Biochemist: The target is a toxin from Actinomycetota, or possibly one domain of it: MLERITVHPRITRRHPDIQAADVEPAWRSAIAVRRRNYDPPEYYAAAGADSHGRLLEMVGVELDDGSLLIFHAMRLTDKMAQELQVRREST

The starting nanobody, numbered sequentially along its chain, is: QVQLQESGGGLVQAGDSLRLSCTTSGSISNIINVGWFRQAPGEEREFGASIASSGRTNYADSVKGRFTISRDNAKNTVYLQMNSLKAEDTAVYYCAAVARDRGRPTRLTNYWGQGTQVTVSS

Predicted starting complex, target first:
Amino acid sequence: MLERITVHPRITRRHPDIQAADVEPAWRSAIAVRRRNYDPPEYYAAAGADSHGRLLEMVGVELDDGSLLIFHAMRLTDKMAQELQVRREST
Amino acid sequence: QVQLQESGGGLVQAGDSLRLSCTTSGSISNIINVGWFRQAPGEEREFGASIASSGRTNYADSVKGRFTISRDNAKNTVYLQMNSLKAEDTAVYYCAAVARDRGRPTRLTNYWGQGTQVTVSS
């Protein structure tokens, strides 16, 4: 069964180079994930590649109806890469 | 739960090829992505390549063009074909999976193999 995923519109306002069409596929093919919160609502941090080959960091929350709301997405930062135990290329 | 078993590591010379295998078992229908990460001594683990359940692949720039990830669904096995190996490819290679947690289709978790050593001598 296909999960329902909603991409919060604040992402595109804050990061105009990121569109909802970039985010959902990156989540569905995440290469790393970490559960941030065990008490409801549960939060998940993830990293995944979009169709442009960019590594995105994302944060999502599971809603009561079982769907996922992704409310944060941007190009992967060093801090999130460290949290997810992946390496981002350095300068 | 998902179990991962790597194989195929070894000692090779620069320019050689090597194929790694990662066999998955357990709740494999929950897997959304299988990938390879590598860690050289004293360094952080780094992404190498991945293949999603959709078939979409992704590669780190350092291996693009030299490594090819593929999947054999009949054998529940993901392969990493490594060509034109260089000394800097020397590392422990880990297979990793991202999977849905049972009973919560939006919950995700990581699973990691034990790793297989690849050593490239010049």
């Amino acid at each position: 069964m296909l999960e329902r995923i909603t991409v919060h519109p604040r992402i595109t306002r804050r990061h105009p180079d990121i569109q909802a069409a970039d985010v959902e596929p990156a989540w569905r093919s995440a290469i790393a994930v970490r559960r941030r919160n065990y008490d409801p609502p549960e939060y998940y941090a993830a990293a995944g590649a979009d169709s442009h080959g960019r590594l995105l960091e994302m944060v999502g929350v599971e809603l009561d109806d079982g769907s996922l709301l992704i409310f944060h997405a941007m190009r992967l930062t060093d801090k999130m890469a460290q949290e997810l135990q992946v390496r981002r290329e350095s300068t | 739960q998902v179990q991962l078993q790597e194989s195929g590591g070894g000692l090779v010379q620069a320019g050689d090829s090597l194929r790694l295998s990662c066999t998955t078992s357990g709740s494999i229908s929950n897997i959304i992505n299988v990938g390879w990460f590598r860690q050289a001594p004293g360094e952080e683990r780094e992404f190498g390549a991945s293949i999603a359940s959709s078939g979409r692949t992704n590669y780190a720039d350092s291996v693009k063009g030299r490594f090819t990830i593929s999947r054999d669904n009949a054998k529940n096995t993901v392969y990493l074909q490594m060509n034109s190996l260089k000394a800097e490819d020397t590392a422990v290679y880990y297979c990793a999976a991202v999977a849905r947690d049972r009973g919560r289709p939006t919950r995700l978790t990581n699973y990691w193999g034990q790793g297989t050593q690849v050593t490239v001598s010049s």

Structural biologist: All the structures and outcomes we discuss are computed predictions, not experimental measurements.

Biochemist: What happens with A52Y+R56P+V98L in the nanobody?

Structural biologist: The combination is predicted to impair binding severely. In the starting template, CDR2's Ala52 rests against target Ser29, Arg56 grazes target Ser29 and Ser51, and CDR3's Val98 lies against target Ile31 and Ala32. The edited design has no reliable placement. Added bulk or proline's rigidity could be responsible, but no single edit can be blamed.

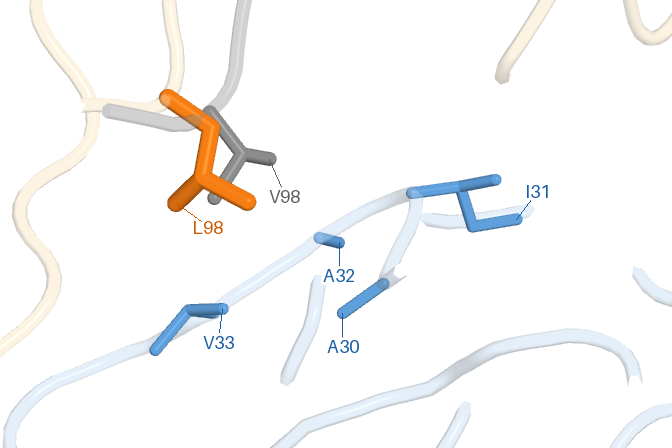
V98L beside target Ala30, Ile31, Ala32 and Val33, with the old side chain gray, the new one orange and target residues blue. Here and below, any dashes link polar atoms that lie close in one sampled model; the text follows the consensus of the predictions, so the two can differ.

Biochemist: What about N110W, in CDR3?

Structural biologist: It is predicted to be very damaging. Binder Asn110 hydrogen-bonds to the backbone of target Val33, in a strand. With tryptophan, no dependable complex emerges, perhaps because the large ring cannot reproduce that close polar contact.

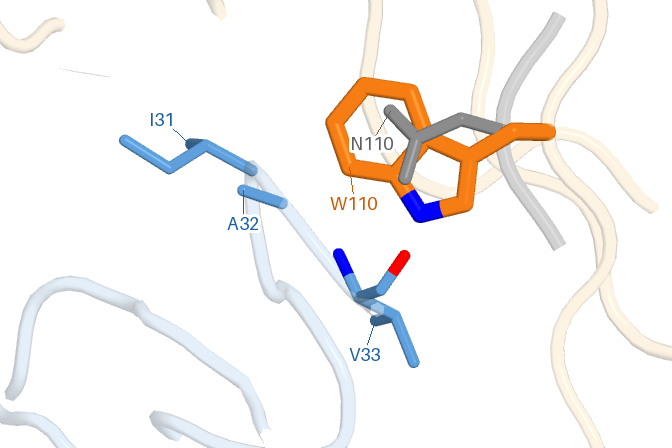
N110W with target Ile31, Ala32 and Val33.

Biochemist: And V98A on its own?

Structural biologist: That is predicted to impair binding, and the binder's placement becomes uncertain. Alanine lacks valine's methyl branches, so it probably leaves the nonpolar patch at target Ile31 and Ala32 underfilled.

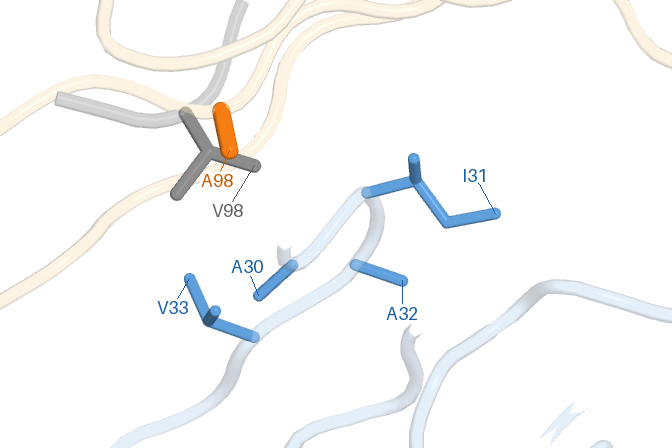
V98A with target Ala30, Ile31, Ala32 and Val33.

Biochemist: How does S53Q in CDR2 fare?

Structural biologist: It is predicted to be tolerated, with no real change. Neither serine nor glutamine keeps a lasting contact with the target. Binder Phe47 picks up target Leu55 and binder Val98 picks up target Ala30, without evident benefit. The template keeps serine.

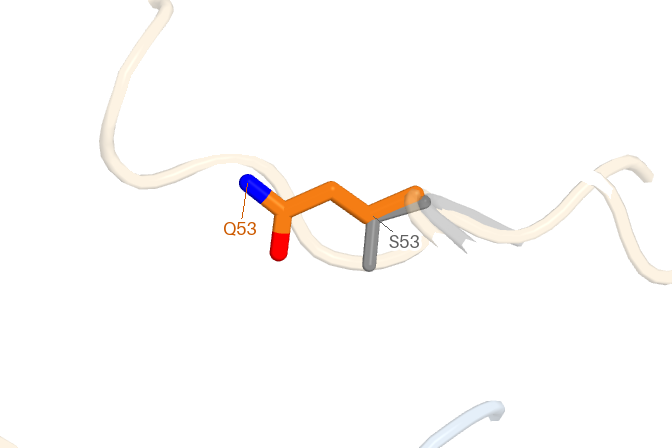
S53Q, with no target residue near enough to draw.

Biochemist: What does V98F do?

Structural biologist: The predictions show it impairing binding greatly, with no trustworthy arrangement of the complex. The ring may be too large for valine's place against target Ile31 and Ala32. Since alanine also does worse, this site seems to need a close match in size.

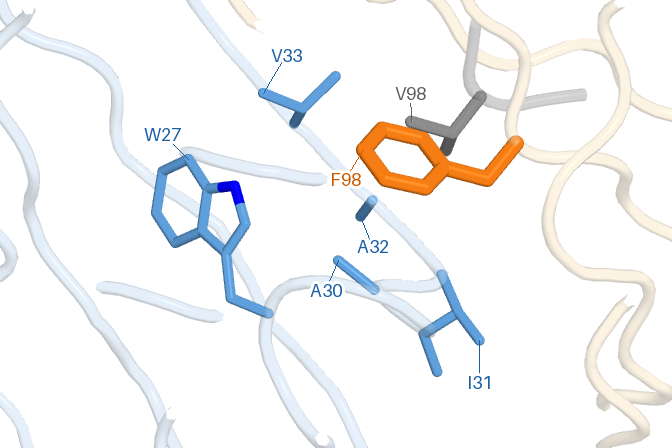
V98F with target Trp27, Ala30, Ile31, Ala32 and Val33.

Biochemist: And N33K, in CDR1?

Structural biologist: This design is predicted to be highly damaging to binding. Binder Asn33 nestles against target Ser29, Ala30 and Ile31, whereas the lysine version has no convincing placement. A long, charged side chain plausibly fits poorly against that uncharged stretch.

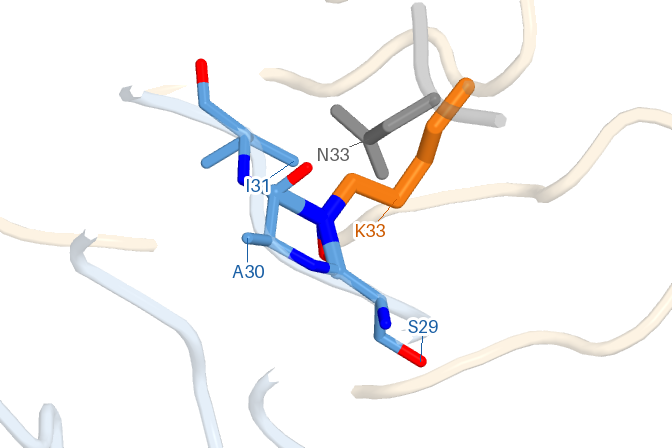
N33K with target Ser29, Ala30 and Ile31.

Biochemist: What about its neighbor, with I32M?

Structural biologist: It is predicted to improve binding and becomes the template. Binder Ile32 only brushes target Trp27, Arg28 and Ala30, while methionine settles against Arg28. Its flexible, unbranched chain may reach the arginine's nonpolar stem more easily. Elsewhere, binder Leu108 gains target Tyr44, although binder Glu43 loses its salt bridge to target Arg87 and binder Arg107 fits less closely against target Glu42.

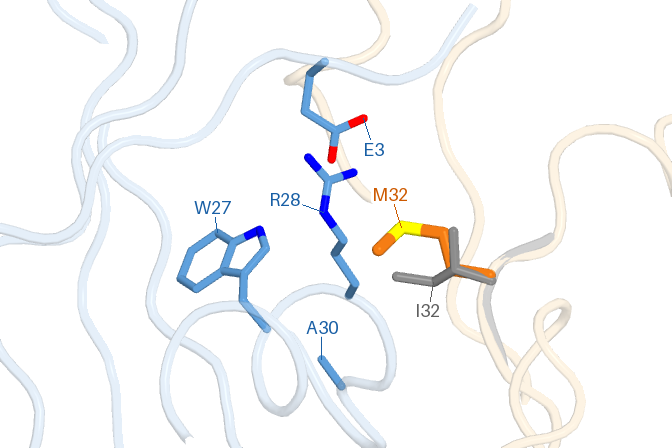
I32M with target Glu3, Trp27, Arg28 and Ala30.

Biochemist: How does Y59R compare with that template?

Structural biologist: Predicted binding is essentially unchanged, so the edit is tolerated but not kept. Tyr59, in CDR2, merely skims target Gly53, and arginine finds no regular partner. Binder Asn33 loses touch with target Ile31 at no apparent cost.

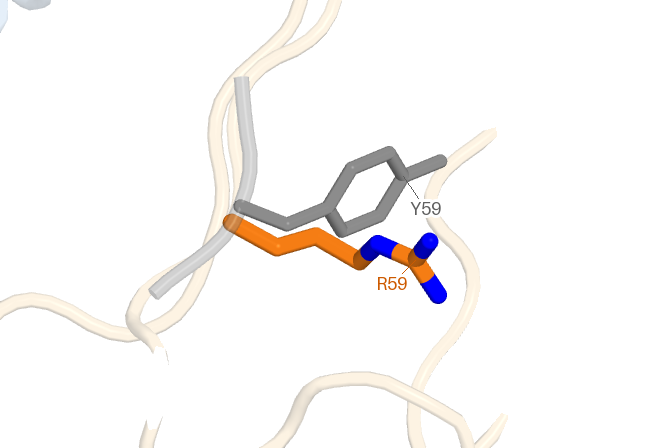
Y59R, with no target residue near enough to draw.

Biochemist: And M32R?

Structural biologist: Arginine there is predicted to be damaging. It forms a salt bridge with target Glu3 and a hydrogen bond to the backbone of target Arg28, but also brings positive charge close to Arg28. That repulsion, together with losing methionine's snug contact, may outweigh the new bonds.

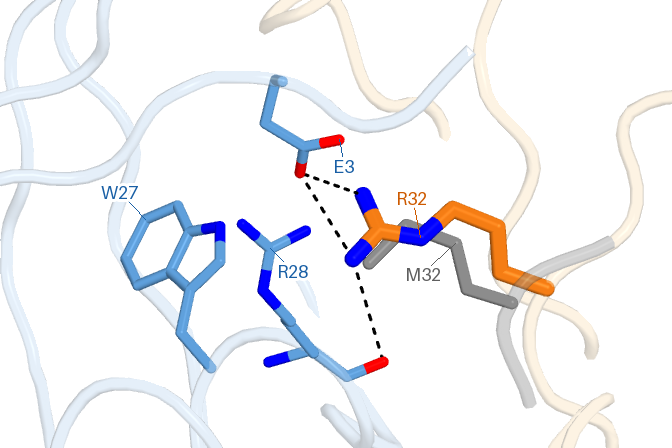
M32R with target Glu3, Trp27 and Arg28.

Biochemist: What happens in CDR3 with R104N?

Structural biologist: It is predicted to impair binding. Binder Arg104 makes salt bridges with target Glu42 and Glu62, while the short, neutral asparagine holds on to nothing. The binder shifts, its Thr106 loses target Glu3 and the hydrogen bond to Glu62, and its Asn33 loses target Ile31. The arginine seems to anchor the loop.

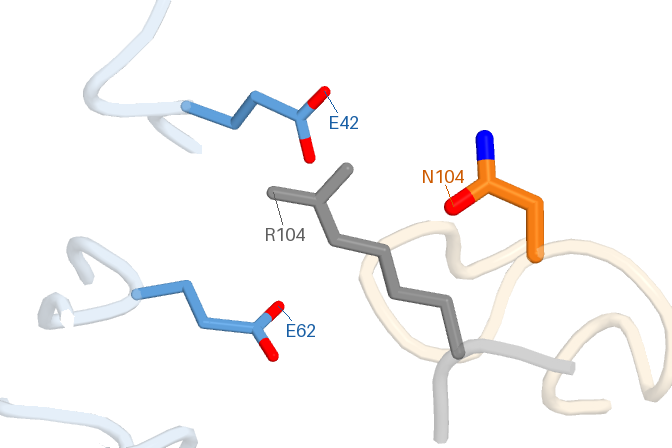
R104N with target Glu42 and Glu62.

Biochemist: And L108F, further along that loop?

Structural biologist: The predictions class it as damaging. Binder Leu108 fits among target Trp27, Val33 and Tyr44, but phenylalanine retains only Val33. Binder Asn33 and Val98 also lose contacts, and binder Arg100 loses its salt bridge to target Glu3. Both side chains are hydrophobic, so the flat ring's shape is the likely problem.

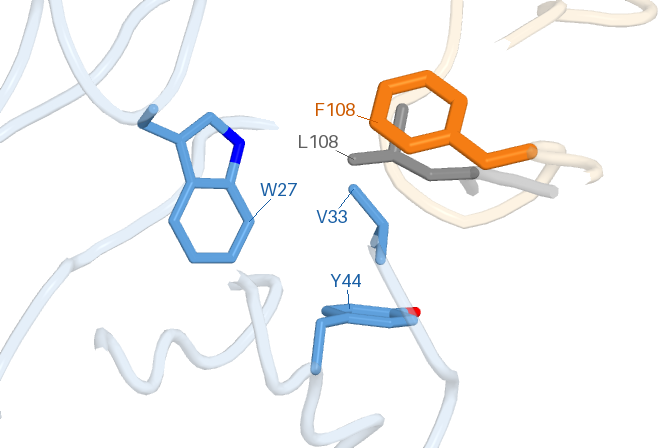
L108F with target Trp27, Val33 and Tyr44.

Biochemist: What comes of I28T+N33T+T106V?

Structural biologist: Together they are predicted to be advantageous, and all enter the template. Binder position 28 has no persistent contact before or after. Thr33 gives up target Ile31 but hydrogen-bonds to the backbone of target Ser29 and Ala30. Val106 stays against target Glu3 and Glu62, losing threonine's hydrogen bond to Glu62 and its contact with Leu68. Binder Arg56 gains a hydrogen bond to target Ser29, while binder Leu108 leaves target Tyr44. The new hydrogen bonds may help, but the credit cannot be divided among the edits.

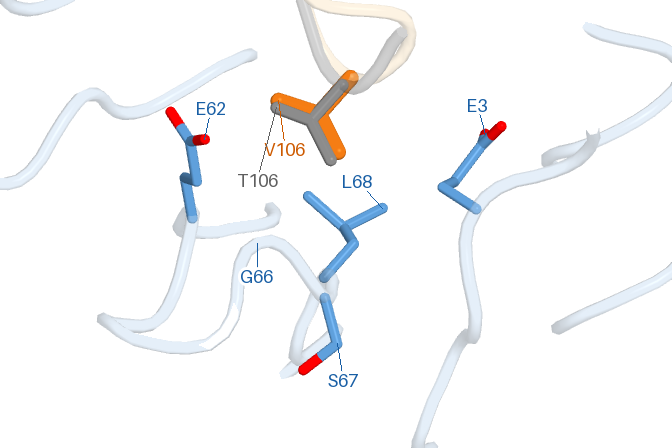
T106V with target Glu3, Glu62, Gly66, Ser67 and Leu68.

Biochemist: What about T57I, in CDR2?

Structural biologist: This edit is predicted to improve binding and is carried forward. Neither residue stays in contact with the target, so local contacts don't explain it. Elsewhere, the binder's framework engages target Arg87 through a backbone hydrogen bond from Arg45 and a salt bridge from Glu46. Binder Pro105 meets target Glu3, while binder Arg56 loses its bond to target Ser29. Any benefit is presumably indirect.

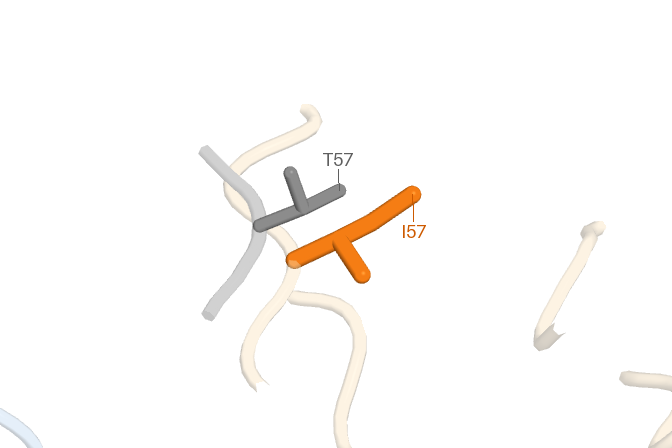
T57I, with no target residue near enough to draw.

Biochemist: How does V106F do?

Structural biologist: Phenylalanine is predicted to impair binding. Binder Val106 touches target Glu3, Glu62 and Ser67, whereas the ring keeps Glu62 and trades the others for Leu68. Binder Leu108 gains contact and a backbone hydrogen bond with target Tyr44, yet that is not enough. The bulk may unsettle the loop's fit near target Glu3.

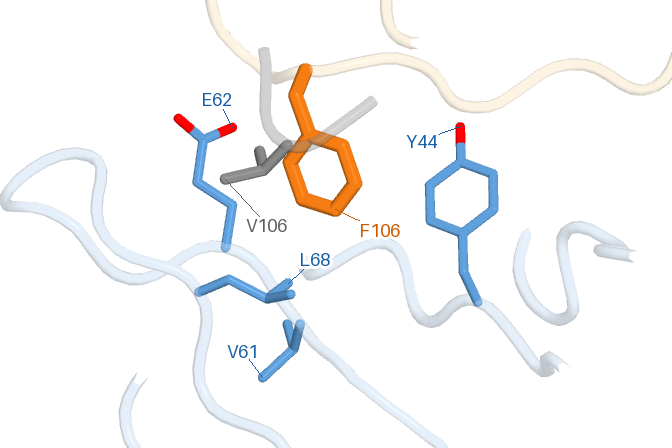
V106F with target Tyr44, Val61, Glu62 and Leu68, the old binder laid onto the new pose.

Biochemist: And V106K?

Structural biologist: It is predicted to be damaging. Lysine lies along target Glu62 and Gly66 and hydrogen-bonds to the Gly66 backbone, but forms no salt bridge and abandons Glu3 and Ser67. Binder Leu108 again engages target Tyr44, while binder Arg107 moves from Tyr44 to target Arg35 and binder Asn110 loosens against target Val33. A compact side chain seems to suit this site better, despite the nearby acids.

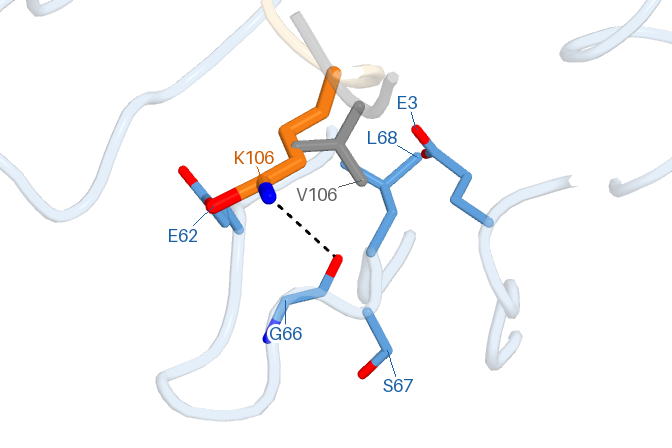
V106K with target Glu3, Glu62, Gly66, Ser67 and Leu68.

Biochemist: What about T33V+V106I+R107N?

Structural biologist: That set is predicted to impair binding sharply. Binder Val33 still touches target Ser29 and Ala30 but has no hydroxyl to bond with their backbone. Ile106 keeps valine's contacts, adding target Leu68 and a backbone hydrogen bond to target Tyr44. Asn107 escapes arginine's repulsion from target Arg35, but forfeits the salt bridge to target Glu42 and hardly reaches Tyr44. Binder Glu46 also loses its salt bridge to target Arg87. The lost polar bonds are plausible causes, though no edit is isolated.

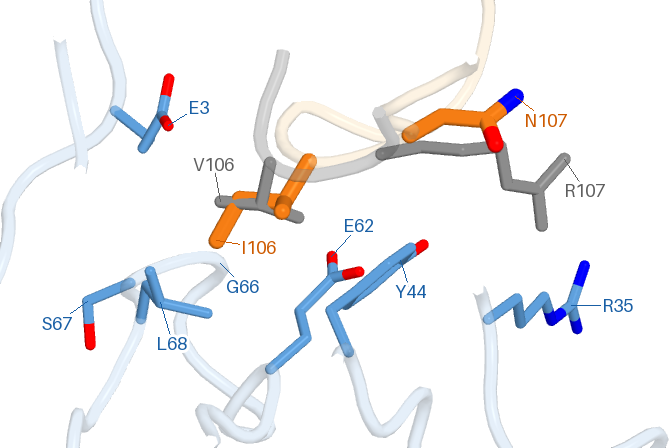
V106I+R107N with target Glu3, Arg35, Tyr44, Glu62, Gly66, Ser67 and Leu68.

Biochemist: And R104K?

Structural biologist: The swap is predicted to be damaging. Lysine keeps the charge but sustains neither salt bridge, to target Glu42 or Glu62. Binder Val106 also loses target Glu3 and Ser67, and new contacts from binder Leu108 to target Tyr44 do not compensate. Taken with the asparagine result, this suggests the site needs arginine's reach and broad guanidinium group.

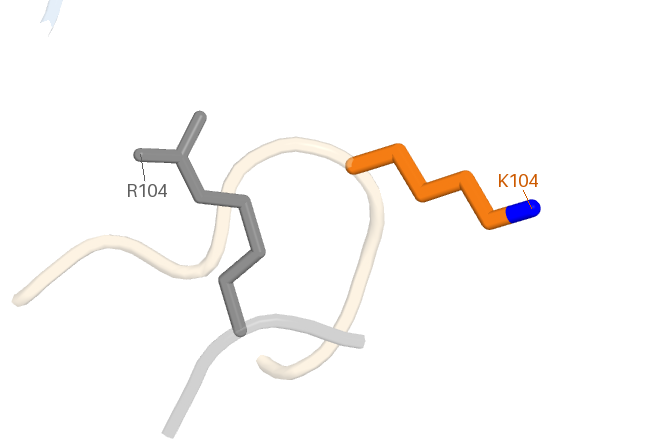
R104K, with the old binder laid onto the new pose and no target residue near enough to draw.

Biochemist: Which design is best overall?

Structural biologist: The template carrying I28T+I32M+N33T+T57I+T106V. It is predicted to bind far better than the start, with a confidently modelled interface. Its sequence is: QVQLQESGGGLVQAGDSLRLSCTTSGSTSNIMTVGWFRQAPGEEREFGASIASSGRINYADSVKGRFTISRDNAKNTVYLQMNSLKAEDTAVYYCAAVARDRGRPVRLTNYWGQGTQVTVSS

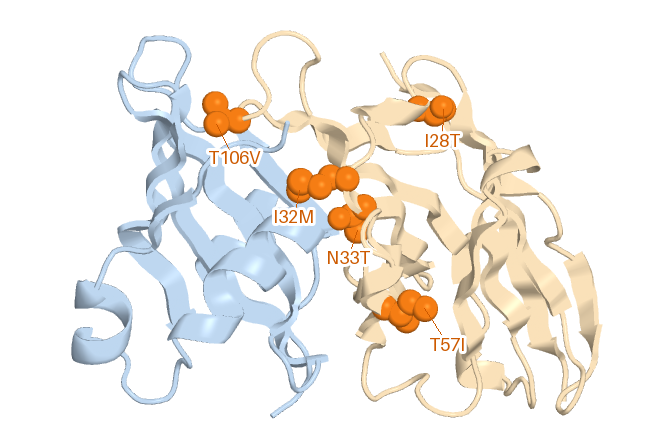
The whole final complex, with the target pale blue, the binder pale orange and the side chains that differ from the start as orange spheres.

Biochemist: So what does this target want from a binder?

Structural biologist: The predictions favor a close fit along the target's stretch from Trp27 to Val33. On the binder, that means a flexible, uncharged methionine at 32 against target Arg28, and a small polar residue at 33, with threonine able to bond to the target backbone. It also means valine at 98 against target Ile31 and Ala32, leucine at 108 against target Trp27 and Val33, and asparagine at 110 for the Val33 backbone.

At the target's acidic patch of Glu3, Glu42 and Glu62, they favor arginine at binder 104 and a compact residue such as valine at 106. Binder Arg100 and Arg107 add salt bridges there, and framework residues 43 to 46 hold target Arg87, though none of these is tested alone. Isoleucine is favored at binder 57 for unclear reasons, while 53 and 59 appear permissive.

The predictions argue against large aromatic rings at binder 98, 106, 108 and 110, against positive charge at 32, 33 and 106, against shrinking Val98, and against replacing Arg104, even with lysine.